Q: What is the target, and where does the binder sit?

A: It is a GTP-binding protein from Myxococcia, possibly a single domain of it. The binder, a nanobody, covers a helix near the C-terminus, the strand before it and nearby loops. All structures and outcomes here are computed, so real binding may differ.

Q: The target sequence is: MATVDLRRNVLVLKVVLTGPPAVGKSTRLEQLGEAGRSERFGSTLSGPTRMAALPLTSEREGRAVEVEVYEWHGAEKADIRAKGLFVGLDGLIYVADAREDRYVDTVGQLDYFVEVAGKSKVQRLPGLLVLGQMDEGFLRLPTLAPKLKGPTWSAKLEAPVDDAAPFVEAVRVFGEVMLARNL

The starting nanobody is: QVQLVETGGGLVQAGGSLRLSCAASGRTSGIIAMAWFRQAPGTEREFVALIVGFSRTYYADSVKGRFVISRDNDKNMAYLQMNSLKSEDTAIYYCGAYEGLDISASGNFDGVNYWGQGTQVTVSS

Here is the predicted structure of the unmutated complex.
């Protein structure tokens, strides 16, 4: 269920962005921050949690609507902060690797997210599946998406990491999807 | 299963206006977007307009500024307001509904999950 930030009078859709190492998660988050705003929170042995927020053009009950995207690397061992990060999630952005030799990492990181966040919760989460790579990769979404189990992939995007516009637009589209489901 | 029923088609003079409605029934909770397509005799069905959720809209270039798509979740309805109609707008108009969207660079919004049976729009000179 979406949360109201009473201080800003904004309806917040909470999203986690994750994926295997070296797929451009940080670059994707920076692209959202450039289009909206960015922030850092807390402290862990792994450093602060990074967040980007992207406003939607929609309003609901007289409030502006914002998608807040929190980066999760998944490297933290049984981290209590990771479980707190997943409280009240409205959606998942998953960045998959197009390189075939990284397939096990792509499936494995999603499985780990499902384990930490809880299978029943994840089965109810809408997901944005993003396929991009920093280098050559040959996997395509029709082949890969059926292998990525857990959330419902309500939106999918194949787009290169070095072009921000398709990804930012996909997050806005995904925000509208999440907003419609919370009605 | 979702069923879509279009209404509001008919004969209208060039320069006139018409409002199409699409009623969705059945298991509609999974629908994330609705669209209008049209097909003139001897042509392939072509994209007209899409609404994602309740406010993010996309239009074919041929109808931009003349047509407005909207959606009412309380009534499970989608609408197409067609203004400044031209003879080339003559077609059967089909409502479509989506359970998922592929946002790939083509922007064609293929992959409609459910279709209506269509409603005829005829624009006379």
């Amino acid at each position: 269920m979406a949360t109201v930030d009473l201080r800003r009078n904004v309806l917040v859709l909470k999203v986690v962005l994750t994926g295997p190492p070296a797929v451009g998660k940080s670059t994707r988050l920076e692209q959202l921050g450039e289009a909206g705003r960015s922030e850092r929170f807390g402290s862990t042995l792994s450093g602060p949690t990074r967040m980007a927020a992207l406003p939607l053009t929609s309003e609901r009950e007289g409030r502006a609507v914002e998608v807040e995207v929190y980066e999760w690397h998944g490297a933290e061992k049984a981290d209590i902060r990771a479980k707190g990060l997943f409280v009240g999630l409205d959606g998942l952005i998953y960045v998959a690797d197009a390189r075939e030799d990284r397939y096990v990492d792509t499936v494995g990181q999603l499985d780990y997210f499902v384990e930490v966040a809880g299978k029943s919760k994840v089965q109810r989460l809408p997901g944005l599946l993003v396929l991009g790579q920093m280098d050559e990769g040959f996997l395509r979404l029709p082949t890969l998406a059926p292998k990525l189990k857990g959330p419902t992939w309500s939106a999918k995007l194949e787009a290169p990491v070095d072009d921000a516009a398709p990804f930012v637009e996909a997050v806005r589209v995904f925000g509208e999807v999440m907003l419609a489901r919370n009605l | 299963q979702v069923q879509l029923v279009e209404t509001g088609g008919g004969l209208v003079q060039a320069g006139g206006s018409l409002r199409l409605s699409c009623a969705a029934s059945g298991r509609t909770s999974g629908i994330i977007a609705m669209a209008w397509f049209r097909q003139a005799p001897g042509t392939e069905r072509e994209f007209v307009a899409l609404i994602v959720g309740f406010s993010r809209t996309y239009y074919a270039d041929s109808v931009k500024g003349r047509f407005v798509i909207s959606r009412d979740n309380d009534k499970n309805m989608a609408y197409l307001q067609m203004n400044s109609l031209k003879s080339e707008d003559t077609a059967i108009y089909y409502c479509g509904a989506y359970e998922g969207l592929d946002i790939s660079a083509s922007g064609n919004f293929d992959g409609v999950n459910y279709w209506g049976q269509g409603t005829q729009v005829t624009v006379s000179s």

How do they meet?

A: Numbering runs sequentially along each chain, not by an antibody scheme. In the binder's CDR1, I32 rests on target V177. In CDR2, F54 touches target A180 and L183, S55 hydrogen-bonds to S58 and E176, R56 forms a salt bridge with E169, and Y58 hydrogen-bonds to E169. In CDR3, L101 and I103 pair with the target's backbone at S154 and K156. Each round's replacements are made in the binder and judged against the parent, the best design so far.

Q: Does G100K favour or disfavour binding?

A: It is predicted to disfavour binding strongly. G100 in CDR3 only grazes target S154, and with lysine there is no reliable placement of the nanobody. A positive charge may be unwelcome this near target K156.

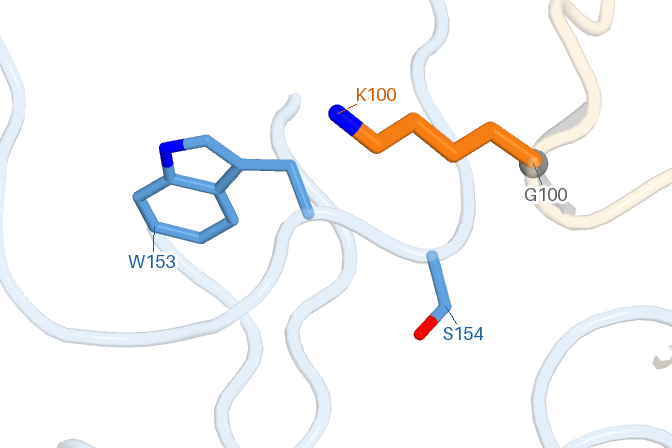
G100K beside target W153 and S154, with the old side chain gray, the new one orange and target residues blue. Dashes in these pictures mark polar contacts in a single prediction; some don't hold up in repeat predictions, and the text doesn't count them.

Q: Is the F54R/D102I version a better binder than the parent?

A: Yes, it is predicted to be better, and it becomes the parent. R54 gives up phenylalanine's contacts with target A180 and L183, while I102 lies against K156, which aspartate hardly reached. Binder I103 and A105 gain backbone hydrogen bonds to target E158, and I32 reaches S154. The longer strand pairing may explain the gain, but neither replacement can be credited alone.

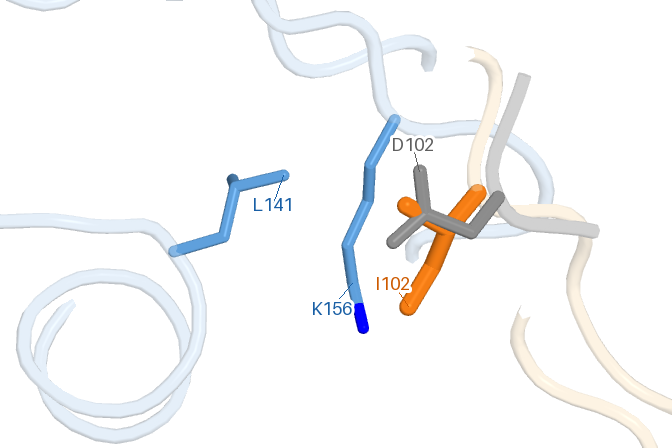
D102I with target L141 and K156.

Q: Is binding preserved, improved or reduced following Y58G?

A: Reduced, in the prediction. The CDR2 tyrosine hydrogen-bonds to target E169 and rests against both E169 and V173. Glycine, with no side chain, does neither.

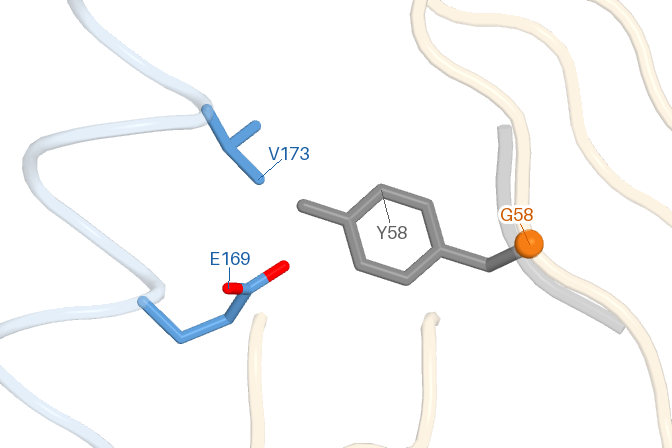
Y58G with target E169 and V173.

Q: Does Y58R raise, lower or preserve binding?

A: It lowers predicted binding. Arginine makes a salt bridge with target E169 but loses the ring's packing on E169 and V173. The charge pair apparently cannot make up for that.

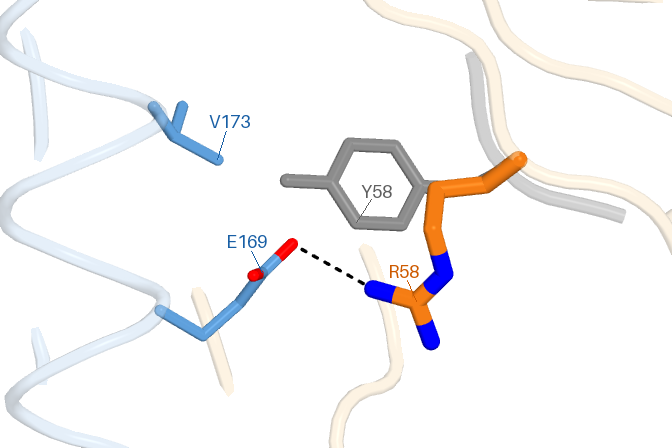
Y58R with target E169 and V173.

Q: Is the binder worse after G53A?

A: No, it is expected to bind better, and G53A is carried forward. Glycine only skims target A180, whereas alanine's methyl group meets E176. It probably fills a small gap and may also steady CDR2.

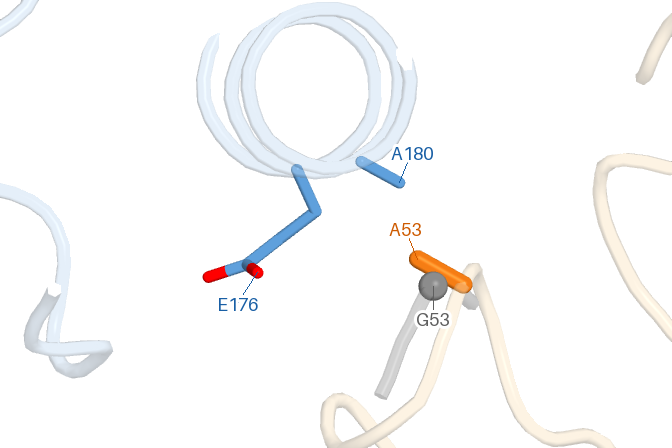
G53A with target E176 and A180.

Q: Is binding preserved in the G107L variant?

A: Preserved and improved, by prediction, so this is the new parent. G107 in CDR3 has no lasting contact, but leucine reaches target P166 and E169. Binder R56 also gains contact with V173, while I102 loses K156. Covering more of the helix with a nonpolar side chain is the likely benefit.

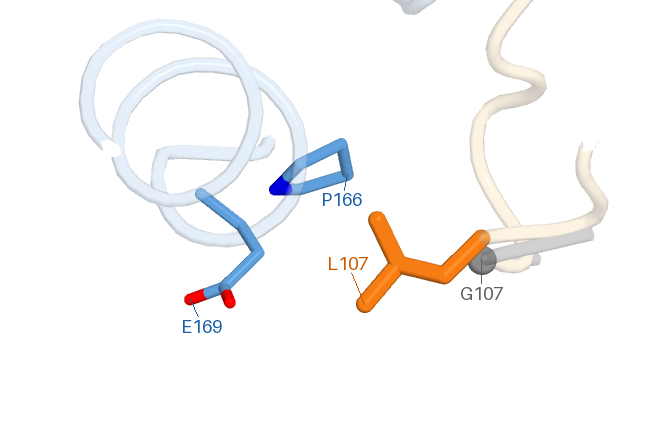
G107L with target P166 and E169.

Q: What does I103F do to binding?

A: It heavily disfavours predicted binding. Like isoleucine, phenylalanine keeps the backbone bonds to target K156 and E158 and touches L157, A170 and V173. However, binder A105 loses its packing on target A159, and L107 loses E169. The larger ring may displace the rest of CDR3, though the contacts only partly explain so large a drop.

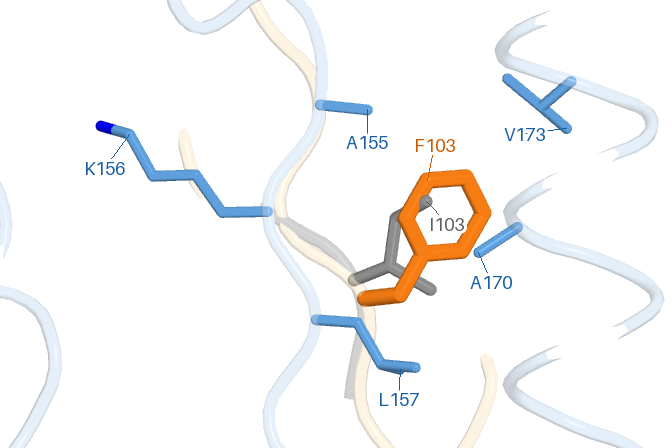
I103F with target A155, K156, L157, A170 and V173.

Q: Does V52F make a better binder than the parent?

A: No, a much poorer one is predicted. The CDR2 valine sits on target V173. Phenylalanine touches E176 too, and binder R54 reaches L179, but three contacts from binder to target disappear: I32 with S154, A53 with E176, and S55's hydrogen bond to S58. The ring seems too bulky to leave its neighbours in place.

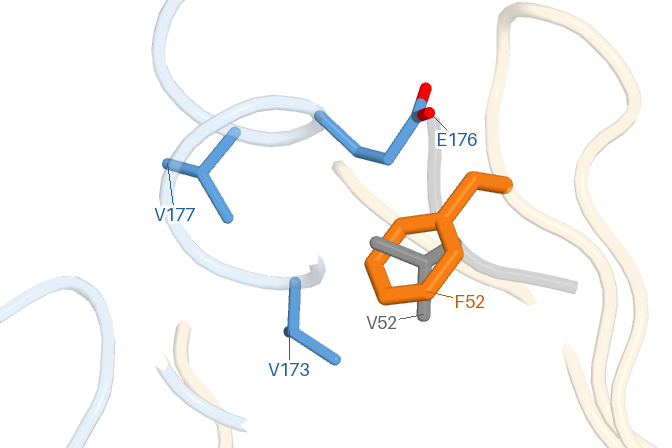
V52F with target V173, E176 and V177.

Q: Following I32R, is binding preserved, improved or reduced?

A: Modelled binding is greatly reduced. Isoleucine lies against target S154 and V177, and the arginine variant finds no convincing position. A long, charged side chain probably suits the nonpolar V177 surface badly.

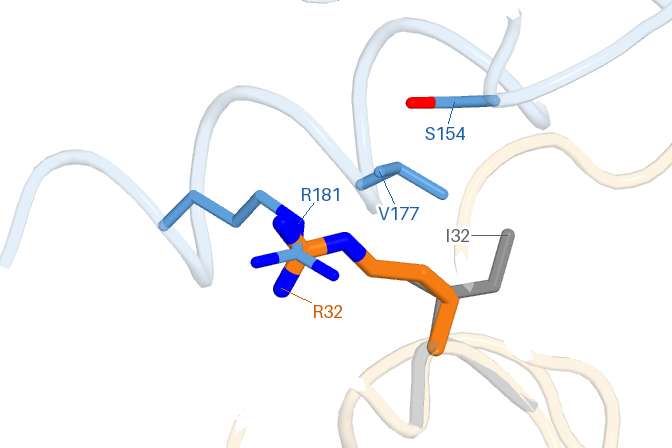
I32R laid onto the parent's pose, with target S154, V177 and R181.

Q: Does Y58K raise, lower or preserve binding?

A: It is expected to lower it. Lysine, like arginine, trades tyrosine's hydrogen bond and packing for a salt bridge to target E169. Binder F109 now touches V173, but that appears insufficient compensation.

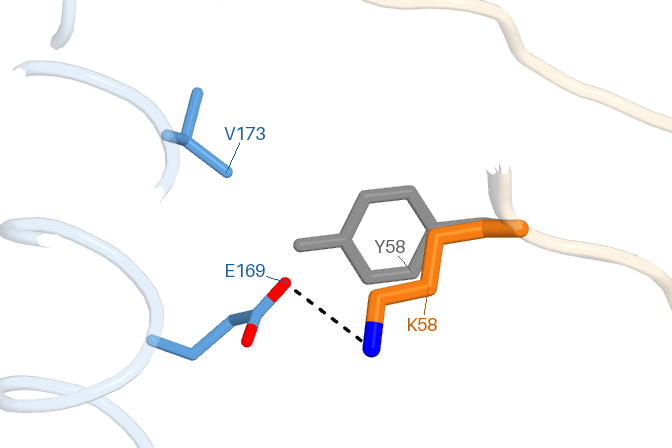
Y58K with target E169 and V173.

Q: Is the binder worse than the parent after I103S?

A: Yes, it is predicted to bind far worse, with no dependable docking. Serine could in principle make the same backbone bonds, but is too small and polar to fill the space among target L157, A170 and V173. With I103F, this suggests that both size and shape matter here.

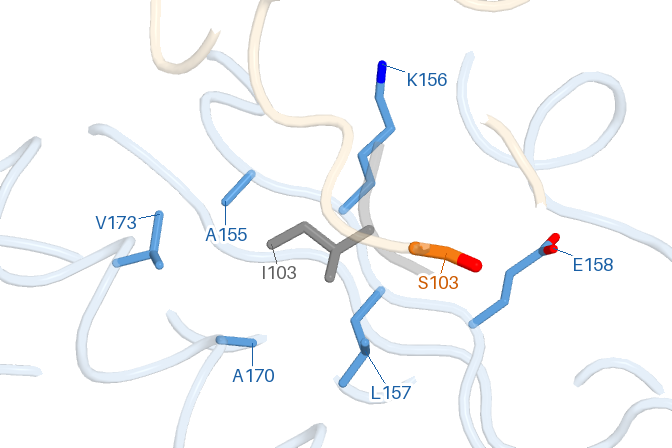
I103S with target A155, K156, L157, E158, A170 and V173.

Q: Is binding preserved in the R56Q/I103D variant?

A: No, computed binding falls sharply and the arrangement becomes uncertain. In the parent, R56 pairs with target E169 and lies along R172, V173 and E176, despite sharing R172's charge. Glutamine cannot form that salt bridge, and aspartate brings a charge to I103's nonpolar site. Given I103S, I103D might suffice for the loss, so the effect of R56Q is unknown.

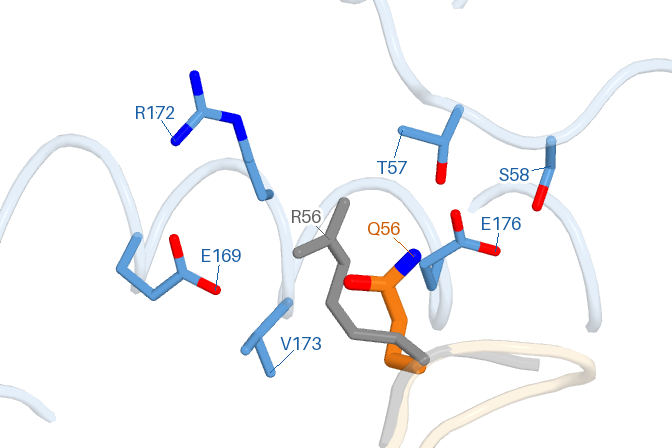
R56Q laid onto the parent's pose, with target T57, S58, E169, R172, V173 and E176.

Q: Does V52S favour or disfavour binding?

A: The prediction strongly disfavours it, and no clear binding position emerges. Serine is a smaller, polar substitute for the valine on target V173. Since phenylalanine also fares badly, the spot seems to need a compact hydrophobic group.

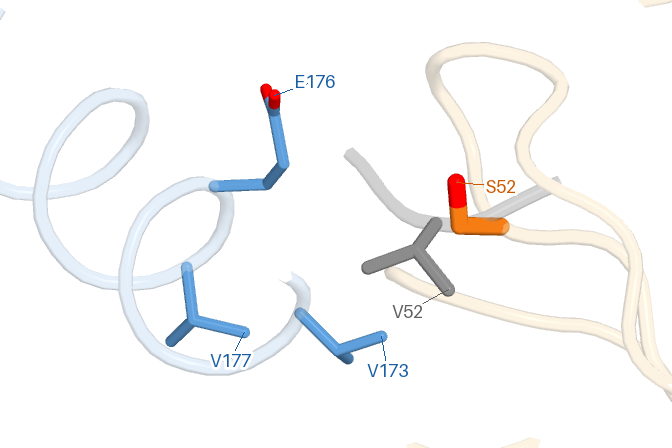
V52S with target V173, E176 and V177.

Q: Is the G100I version better than the parent?

A: No, they are predicted to be on par, and the parent stays. Glycine brushes target W153 and S154, while isoleucine leans on K156 with no evident benefit. A side chain can fit here, so lysine's problem may be charge or length, although G100K was made in an earlier parent.

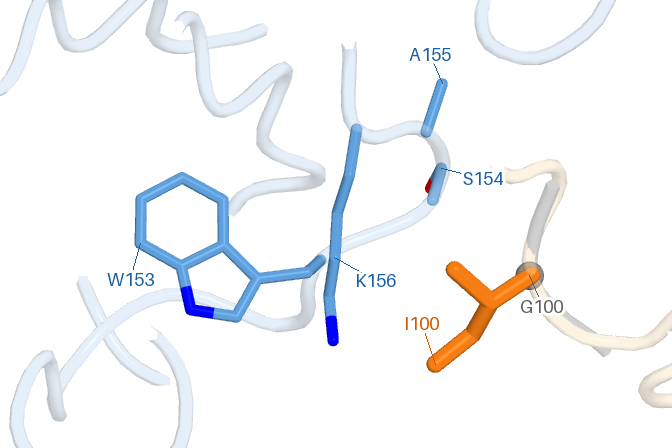
G100I with target W153, S154, A155 and K156.

Q: Is binding preserved, improved or reduced with V52S/Y58W?

A: Greatly reduced, by prediction, with no trustworthy placement. Both replacements alter residues that cover target V173, and tryptophan also lacks the hydroxyl that tyrosine offers E169. V52S alone does similar damage, so this round shows only that tryptophan does not rescue it.

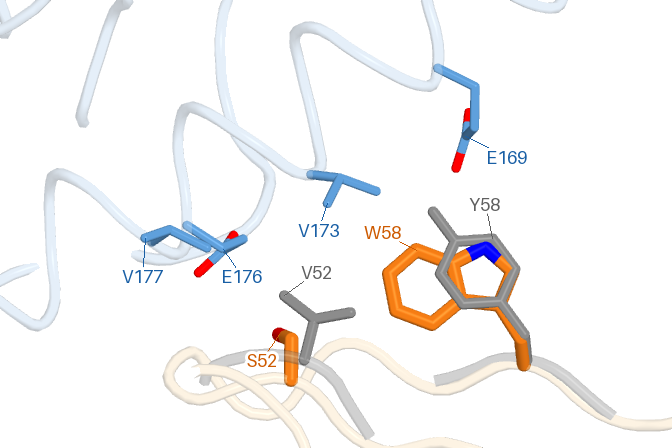
V52S/Y58W laid onto the parent's pose, with target E169, V173, E176 and V177.

Q: Which design is best overall?

A: The one carrying G53A/F54R/D102I/G107L, which has a confidently modelled interface and is predicted to bind far better than the start.

Its sequence is: QVQLVETGGGLVQAGGSLRLSCAASGRTSGIIAMAWFRQAPGTEREFVALIVARSRTYYADSVKGRFVISRDNDKNMAYLQMNSLKSEDTAIYYCGAYEGLIISASLNFDGVNYWGQGTQVTVSS

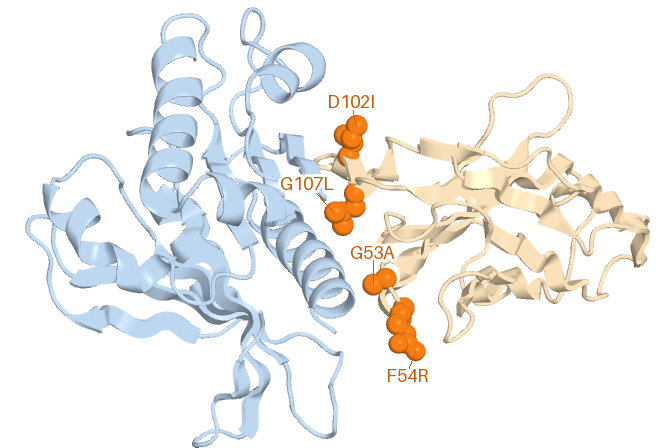
The final complex, target pale blue and binder pale orange, with side chains that differ from the start as orange spheres.

Q: What does this target want from a binder?

A: The predictions favour a CDR3 that pairs with the target's strand, through the backbones of binder L101, I103 and A105, together with close-fitting nonpolar cover on the helix. That means isoleucine at binder 103 among target L157, A170 and V173, valine at 52 on V173, and isoleucine at 32 on V177. Alanine at 53 and leucine at 107 improve on glycine, apparently by filling unused space.

Near target E169, they favour tyrosine at binder 58, which both packs and hydrogen-bonds, over glycine or a positive charge. Binder R56 supplies a salt bridge there, though it is never replaced alone. They disfavour phenylalanine or serine at 52 and 103, arginine at 32 and lysine at 100, and a new contact is no advantage when it costs the surrounding fit.